Designing a nanobody against a PTS EIIB domain

Our target is a PTS EIIB type-3 domain-containing protein from Facklamia hominis. The site combines a helical face, where the binder meets the target's hydrophobic and basic side chains, with neighbouring loops.

Here is the target: MAKKTIMLACGTGMSTSMLYSKIHKIVENEHLDLEVIACSVAEARQLLEEKTVDVLLLGPQVAYLAKKIQEKLADKNTIVAAINRDDYGLANGRKILEQAQALLSE

And here is the starting nanobody: QVQLQESGGGLVQAGGSLRLSCAASGSISSLDALGWYRQAPGKQRELVAVIFEGRLIYADSVKGRFTISRDNAKNTVYLQMDSLRPEDTAVYYCNAINLDDIIDAYWGQGTQVTVSS

Backbone model:
């Protein structure tokens, strides 16, 4: 099976970098067969055009857009969801990764 | 492409009011979301208020004190800030979203709001 790709998109690149580092470390340390990409919302369109993304998690700052973005990505088979607000606020990379993995299992 | 420029920030005492303006270089009537975000030192940029699909969405911390509005004829978005508190101190950013091609986001340069006790 092809390696799955999880994308995090937040309002700014600063928030995304912190979460990326935490999740990337888990993926490497546990040898998970996943690719993790992190970007700001401003960068997201270009990256979504360049890569196949299986799960797109949106930061709370742009969570209100989730339904419309899902509609725009219907042809790409991308699951779009908002990051759990408490996990985002705590920068809980483990829980955010678990959220993405659960979506990949659906 | 839309360029956004904030104005109206400044120093104000707690309990005071400020009105922020965000001027757009083009029509705002076709944009899908118009909003205000803020970033305090050492914190993440957070949503303050947004107009999306005819709905007004506010952060819990500002509900009842802040009002977002728009004037399409002037291509301007406003944030009226009343009953200001020291914790409202931040750089405030105007934001616009276009969903025609998945998502495009536009940001202003920010305006500083400082609320003294």
């Amino acid at each position: 099976m092809a390696k799955k790709t999880i994308m995090l998109a937040c309002g700014t690149g600063m928030s995304t970098s912190m979460l990326y580092s935490k999740i990337h470390k888990i993926v490497e340390n546990e040898h998970l067969d996943l690719e993790v990409i992190a970007c700001s919302v401003a960068e997201a369109r270009q990256l979504l055009e360049e890569k196949t993304v299986d799960v797109l998690l949106l930061g709370p700052q742009v969570a209100y857009l989730a339904k419309k973005i899902q509609e725009k990505l219907a042809d790409k088979n991308t699951i779009v969801a908002a990051i759990n607000r408490d996990d985002y606020g705590l920068a809980n990379g483990r829980k955010i990764l678990e959220q993405a993995q659960a979506l990949l299992s659906e | 492409q839309v360029q956004l420029q904030e104005s109206g920030g400044g120093l104000v005492q707690a309990g005071g009011s400020l009105r922020l303006s965000c001027a757009a270089s083009g029509s705002i009537s076709s944009l899908d979301a118009l909003g205000w975000y803020r970033q305090a030192p050492g914190k993440q940029r957070e949503l303050v208020a947004v107009i999306f699909e005819g709905r007004l969405i506010y952060a819990d911390s500002v509900k009842g004190r802040f009002t977002i509005s728009r004037d399409n004829a002037k291509n301007t978005v406003y944030l009226q800030m009343d009953s200001l508190r020291p914790e409202d101190t931040a750089v405030y950013y105007c934001n616009a979203i276009n969903l025609d091609d998945i998502i495009d986001a536009y940001w202003g340069q920010g305006t500083q709001v400082t609320v003294s006790s």

We number sequentially along each chain, not by an antibody scheme. Every structure and binding effect here is predicted by computation, not measured.

At the start, the binder's CDR1 and CDR2 gather around the target's Tyr64. Its CDR3 lies across target Val41, Arg45, Leu48, Leu65, Lys68, Lys72 and Leu73, and its framework reaches target Thr12, Ser15 and Gln61. Each trial makes substitutions in the binder and is compared with the baseline, the best design so far.

We begin with isoleucine 57 to leucine and leucine 99 to tryptophan. The predicted grip on the target loosens greatly. Position 57, in CDR2, still rests on the target's Tyr64. In CDR3, Trp99 leaves target Lys68 for Val41, Arg45, Ile69 and Lys72, while the binder's Ile102 loses target Leu48 and Leu73. The bulky ring may be rearranging the loop, though the substitutions are not separated.

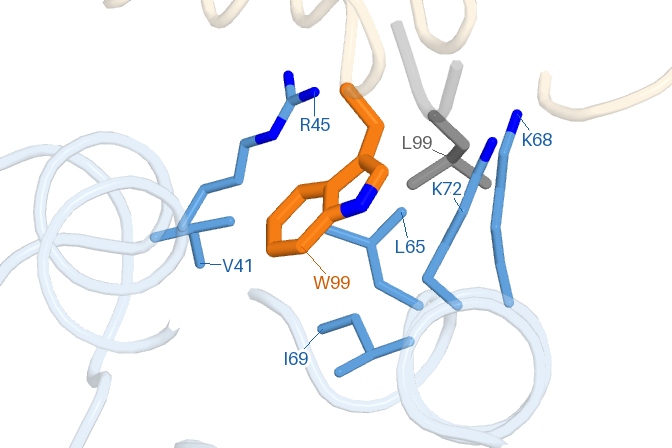
Leucine 99 to tryptophan near target Val41, Arg45 and Lys72, with the old side chain gray, the new one orange and target residues blue. Here and below, any dashes link polar atoms that lie close in one sampled model; only those that persist from model to model count as bonds in the text.

Trial 2 changes isoleucine 103 to tryptophan and alanine 105 to glutamate, both in CDR3. The binder likely ranks above the baseline. Ile103 packs only against the target's Val41, whereas tryptophan also covers Ala44, Arg45, Leu48, Ile69 and Lys72. Ala105 hardly reaches the target, but glutamate lies against its Gly11 and Ala42 and hydrogen bonds to Thr12, backbone included. A broad ring suits a greasy patch and a carboxylate suits a polar loop, so either could be helping. We carry both forward.

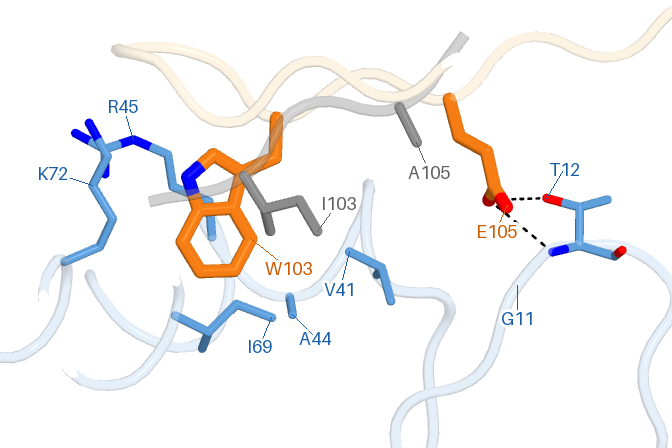
Isoleucine 103 to tryptophan and alanine 105 to glutamate, with target Gly11, Thr12, Val41, Arg45 and Ile69.

Next come leucine 99 to phenylalanine, aspartate 104 to glycine and glutamate 105 to lysine. Computationally, this variant binds far less favorably than the baseline. Phe99 keeps leucine's contacts, and position 104 has little contact to lose. Lys105, however, gives up the hydrogen bonds to the target's Thr12. Reversing that charge is a plausible cost, although glycine could also slacken the loop.

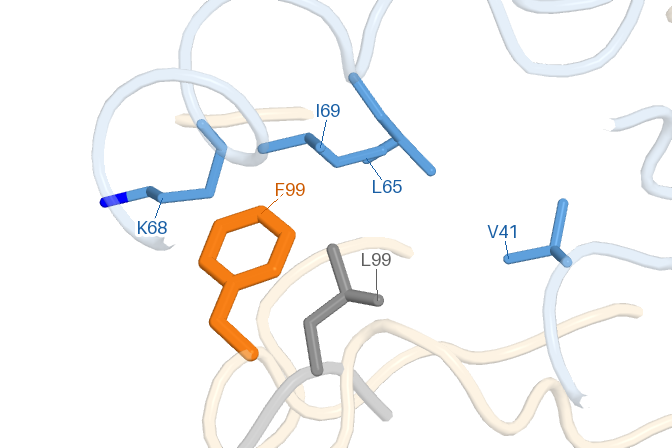
Leucine 99 to phenylalanine, with target Val41, Leu65, Lys68 and Ile69.

In trial 4 we have asparagine 98 to leucine, tryptophan 103 to threonine and aspartate 104 to tyrosine. Predicted binding appears greatly diminished. Neither Leu98 nor Tyr104 settles against the target. Thr103 reaches only the target's Ala42 and Arg45, abandoning the hydrophobic residues that tryptophan covers, which is the likeliest explanation.

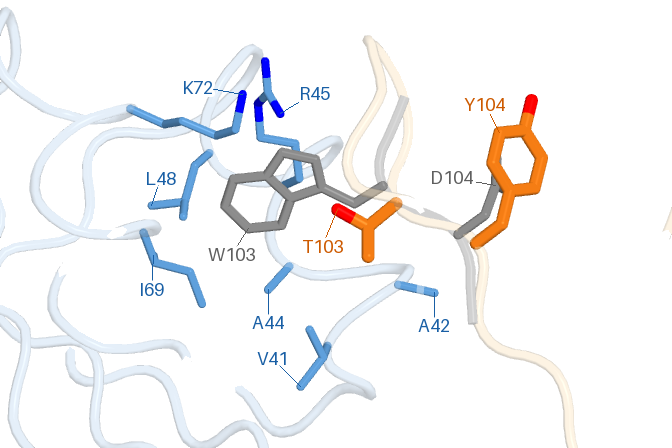
Tryptophan 103 to threonine and aspartate 104 to tyrosine, with target Val41, Ala42, Arg45, Leu48 and Ile69.

Trial 5 combines aspartate 100 to phenylalanine, aspartate 101 to isoleucine and glutamate 105 to proline. The modelled interaction is severely undermined. No reliable pose emerges, so we can only reason from the baseline. Three negative charges leave a loop that faces the target's Arg45 and Lys72, and proline cannot reproduce glutamate's hydrogen bonds to target Thr12.

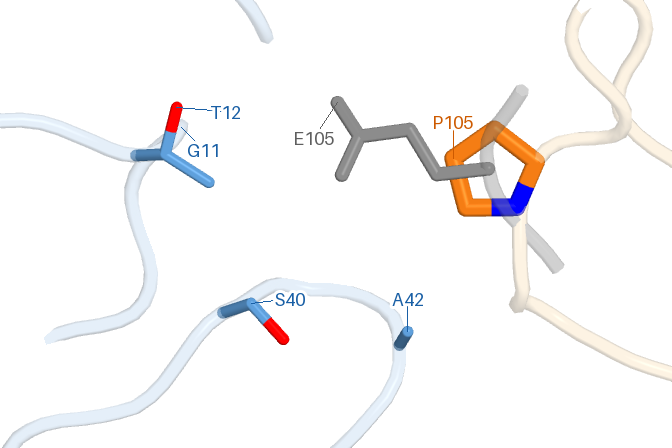
Glutamate 105 to proline, with target Gly11, Thr12, Ser40 and Ala42.

Now a single substitution in CDR1, alanine 33 to isoleucine. The computed grip loosens sharply. Ala33 sits against the target's Tyr64, and with isoleucine the binder finds no convincing placement. We can infer that there is little room for a larger side chain beside that ring.

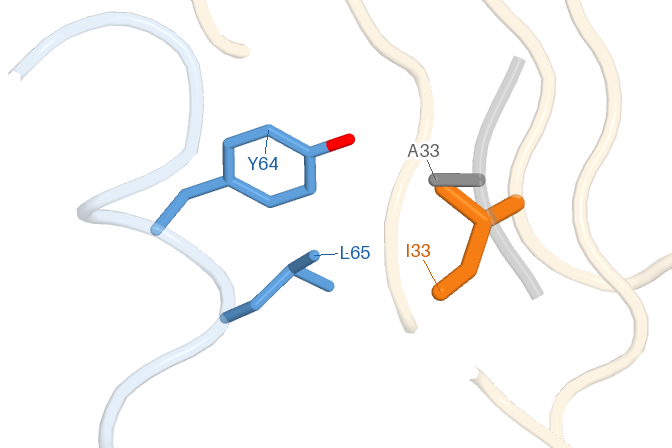
Alanine 33 to isoleucine, with target Tyr64 and Leu65.

Trial 7 brings isoleucine 97 to alanine, aspartate 101 to asparagine and isoleucine 102 to phenylalanine. This binder likely ranks far below the baseline, and its pose is uncertain. In the baseline, Ile97 packs against the target's Leu65, Asp101 makes a backbone hydrogen bond with target Arg45, and Ile102 has no lasting contact. Alanine may leave a gap beside Leu65, but we cannot single it out.

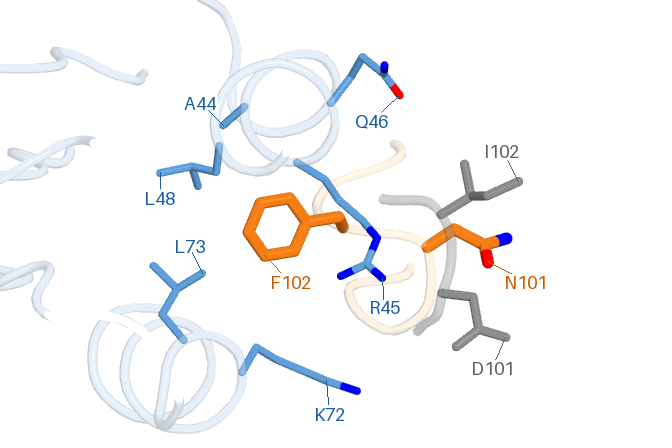
Isoleucine 102 to phenylalanine and aspartate 101 to asparagine, laid onto the baseline pose, with target Arg45, Leu48, Lys72 and Leu73.

Then we try glutamate 53 to aspartate, asparagine 98 to leucine and aspartate 101 to serine. By computation, the variant binds less favorably than the baseline. The shorter acid at 53, in CDR2, loses a glancing contact with the target's Lys68, and position 98 stays out of contact. Ser101 drops the backbone hydrogen bond to target Arg45. Removing a negative charge near that arginine may contribute.

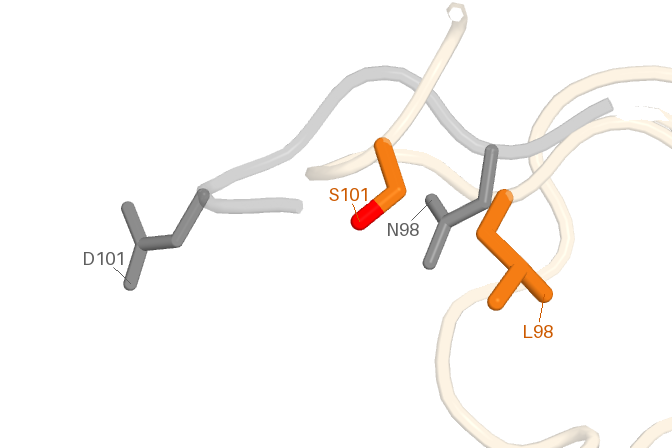
Aspartate 101 to serine and asparagine 98 to leucine, with the baseline binder laid onto the new pose and no target residue close enough to draw.

Trial 9 makes valine 50 to alanine, leucine 99 to glutamine and isoleucine 102 to lysine. Binding appears much weaker in the prediction, which yields no dependable pose. Val50, in CDR2, normally packs against the target's Tyr64, and Leu99 against its Leu65 and Lys68. Shrinking one and making the other polar could erode both contacts, while Lys102 adds positive charge near an already basic surface.

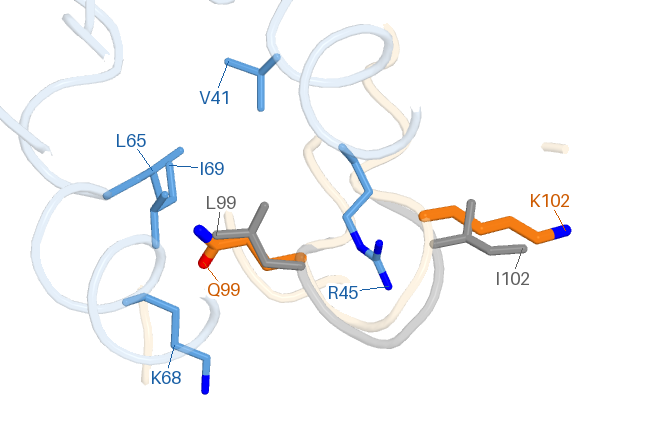
Leucine 99 to glutamine and isoleucine 102 to lysine, with target Val41, Arg45, Leu65 and Lys68.

What about valine 50 to tyrosine with leucine 99 to tyrosine? The predicted interaction is heavily undermined, and the binder cannot be placed with confidence. Both aliphatic side chains already touch the target, at its Tyr64 and Leu65 respectively, so large rings may crowd either spot.

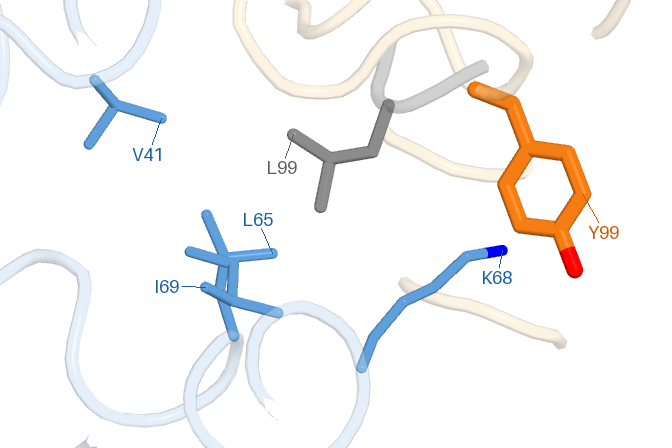
Leucine 99 to tyrosine, laid onto the baseline pose, with target Val41, Leu65, Lys68 and Ile69.

Trial 11 pairs valine 50 to isoleucine with leucine 99 to phenylalanine. The modelled grip loosens greatly. Ile50 still meets the target's Tyr64, and Phe99 extends its packing to target Ile69 and Lys72. Elsewhere, binder Asp101 loses its hydrogen bond to target Arg45, and binder Glu105 leaves target Gly11. The contacts do not readily explain so large a drop, but notice that extra packing need not improve a design.

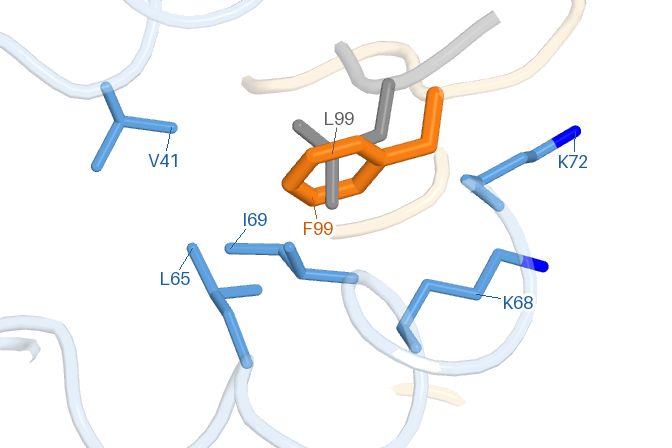
Leucine 99 to phenylalanine, with target Leu65, Lys68, Ile69 and Lys72.

We move to valine 50 to threonine, phenylalanine 52 to asparagine and aspartate 100 to tyrosine. The binder is expected to rank far below the baseline, with no trustworthy pose. The baseline's Val50 and Phe52 both lie against the target's Tyr64, and small polar replacements may cover that ring poorly. Tyr100 also removes an acid near target Lys72.

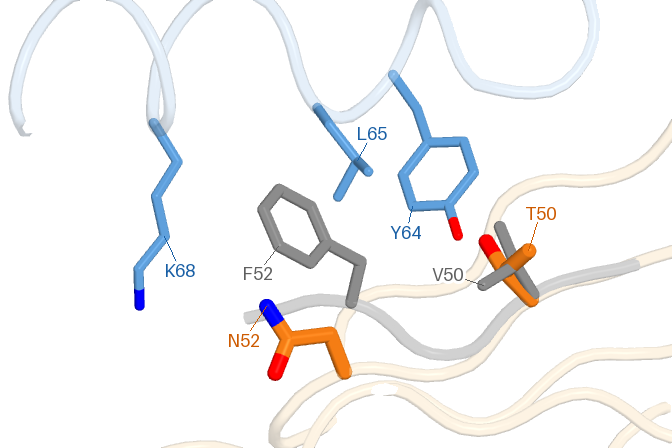
Phenylalanine 52 to asparagine and valine 50 to threonine, laid onto the baseline pose, with target Tyr64, Leu65 and Lys68.

Trial 13 takes leucine 99 to valine and aspartate 100 to arginine. Computationally, binding is far less favorable than the baseline's. Val99 keeps the packing against the target's Leu65 and Lys68, and the backbone hydrogen bond to target Lys72 passes from position 99 to Arg100. The binder's Asp101 loses its bond to target Arg45. Arginine brings positive charge toward basic residues, so repulsion is a reasonable suspicion.

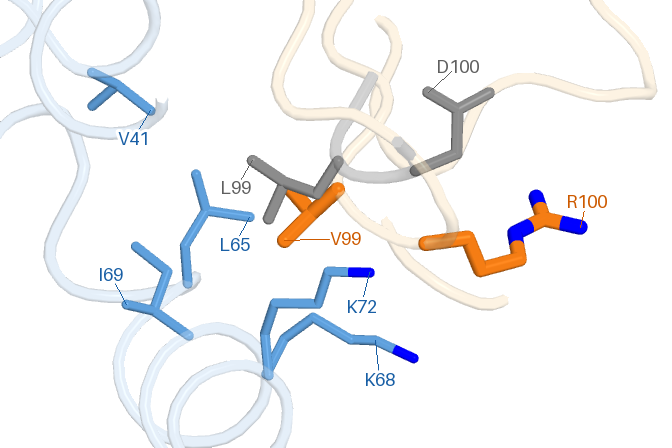
Leucine 99 to valine and aspartate 100 to arginine, with target Leu65, Lys68 and Lys72.

Now take leucine 99 to valine alone. Predicted binding appears essentially unaffected. Valine packs against the target's Leu65, Lys68 and Ile69, though without the backbone hydrogen bond to Lys72. A smaller aliphatic side chain seems adequate, which points to Arg100 as the trouble in the previous trial, at least alongside valine. The baseline keeps its leucine.

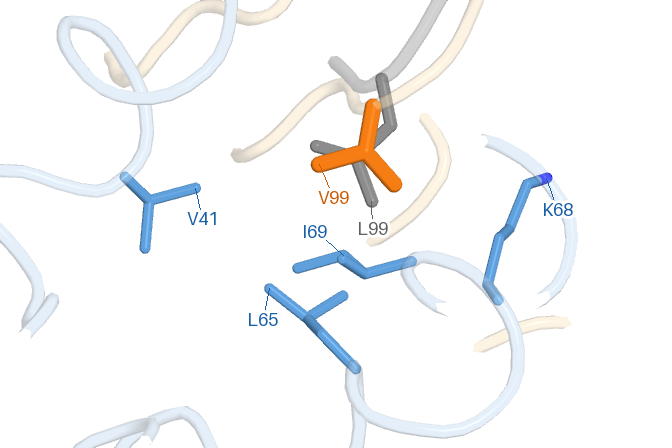
Leucine 99 to valine, with target Val41, Leu65, Lys68 and Ile69.

Trial 15 is alanine 33 to arginine. The computed interaction is severely undermined. Alanine's methyl group rests on the target's Tyr64, while arginine leaves the binder without a credible pose. Since isoleucine fares similarly despite its different chemistry, size is the simplest explanation.

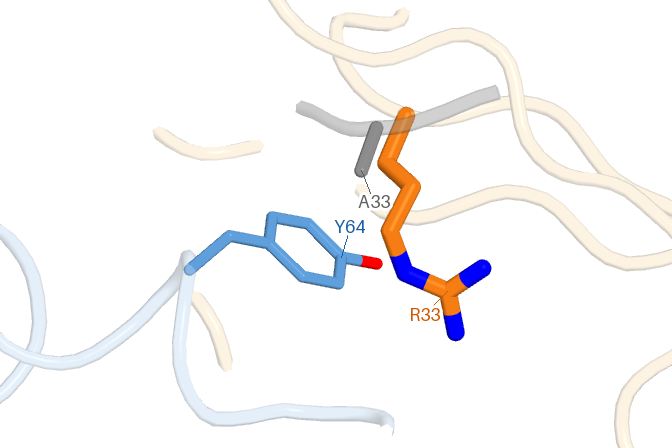
Alanine 33 to arginine, with target Tyr64.

Next is valine 50 to leucine, on its own. The predicted grip loosens drastically. Valine packs against the target's Tyr64, but leucine, just one carbon larger and branched differently, gives no reliable pose. This position seems to need a particular shape as well as hydrophobicity, in keeping with the poor showing of every other variant that alters it.

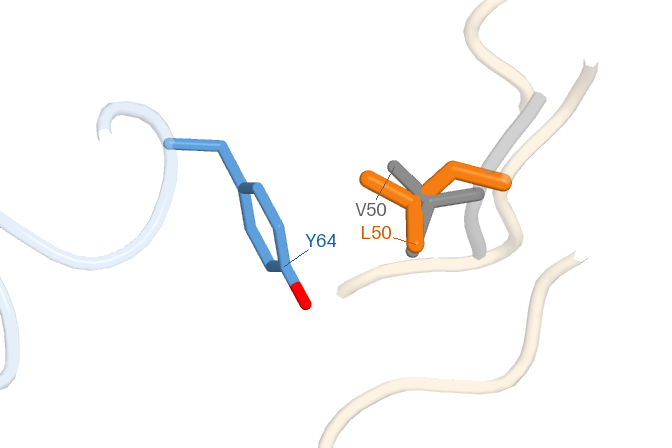
Valine 50 to leucine, with target Tyr64.

Trial 17 changes phenylalanine 52 to histidine. The binder likely ranks above the baseline. Phe52 touches the target's Tyr64, Leu65 and Lys68, whereas histidine packs only against Tyr64. Meanwhile, binder Ile57 regains its contact with that tyrosine, and framework Gln44 hydrogen bonds to target Tyr88. Both also appear in variants that bring no gain, so they are an incomplete explanation. Perhaps a smaller ring seats better while keeping the flat, aromatic face that asparagine lacks. His52 joins the baseline.

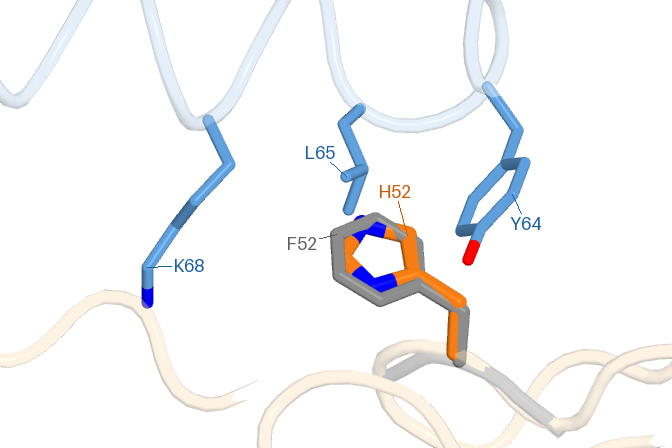
Phenylalanine 52 to histidine, with target Tyr64, Leu65 and Lys68.

Trial 18 combines isoleucine 97 to phenylalanine, asparagine 98 to leucine and isoleucine 102 to glutamine. Computationally, this variant binds more favorably than the baseline. Ile97 meets only the target's Leu65, while phenylalanine also reaches Val41 and Val62. Leu98 has no stable contact, and Gln102 just brushes target Arg45. The binder's Tyr37 and His52 gain hydrogen bonds to target Tyr64, the latter to its backbone, although binder Glu53 loses a salt bridge to target Lys68. Fuller hydrophobic packing at 97 is an attractive explanation, but it is not tested alone. All three substitutions are kept.

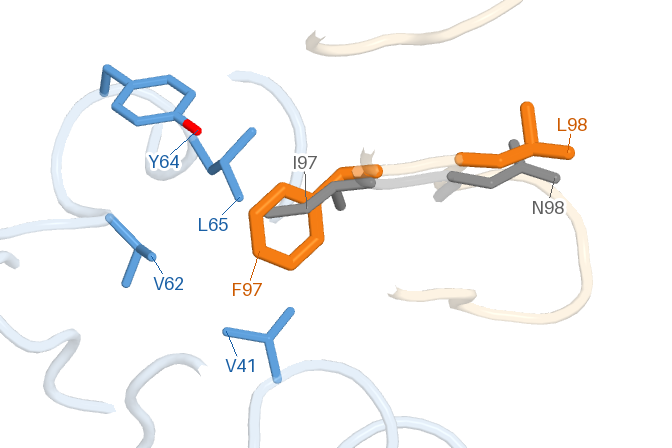
Isoleucine 97 to phenylalanine and asparagine 98 to leucine, with target Val41, Val62, Tyr64 and Leu65.

That gives us the best design overall, carrying His52, Phe97, Leu98, Gln102, Trp103 and Glu105. It is predicted to bind far better than the starting nanobody, with a confidently modelled interface.

Here is its sequence: QVQLQESGGGLVQAGGSLRLSCAASGSISSLDALGWYRQAPGKQRELVAVIHEGRLIYADSVKGRFTISRDNAKNTVYLQMDSLRPEDTAVYYCNAFLLDDQWDEYWGQGTQVTVSS

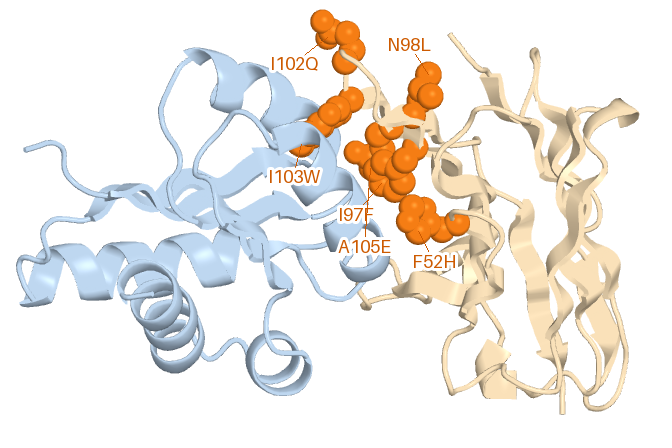
The whole final complex, with the target pale blue, the binder pale orange and side chains that differ from the start as orange spheres.

So what does this target want? Around its Tyr64, the predictions favor a close fit from the binder: alanine at 33, valine at 50 and the compact ring of histidine at 52. On the target's hydrophobic helical face, they favor designs with phenylalanine at 97, tryptophan at 103 and a modest aliphatic residue, leucine or valine, at 99. At the target's Thr12 loop, they favor a hydrogen-bonding glutamate at binder position 105. Framework Tyr37, Gln44, Arg45, Leu47 and Trp107 complete the modelled interface, though none is varied here.

The predictions argue against enlarging binder position 33 or reshaping 50. More tentatively, because these substitutions come in groups, they disfavor aromatic rings at 99, shrinking 97 or 103, removing the aspartates at 100 and 101, and adding positive charge to CDR3, which must lie beside the target's Arg45, Lys68 and Lys72.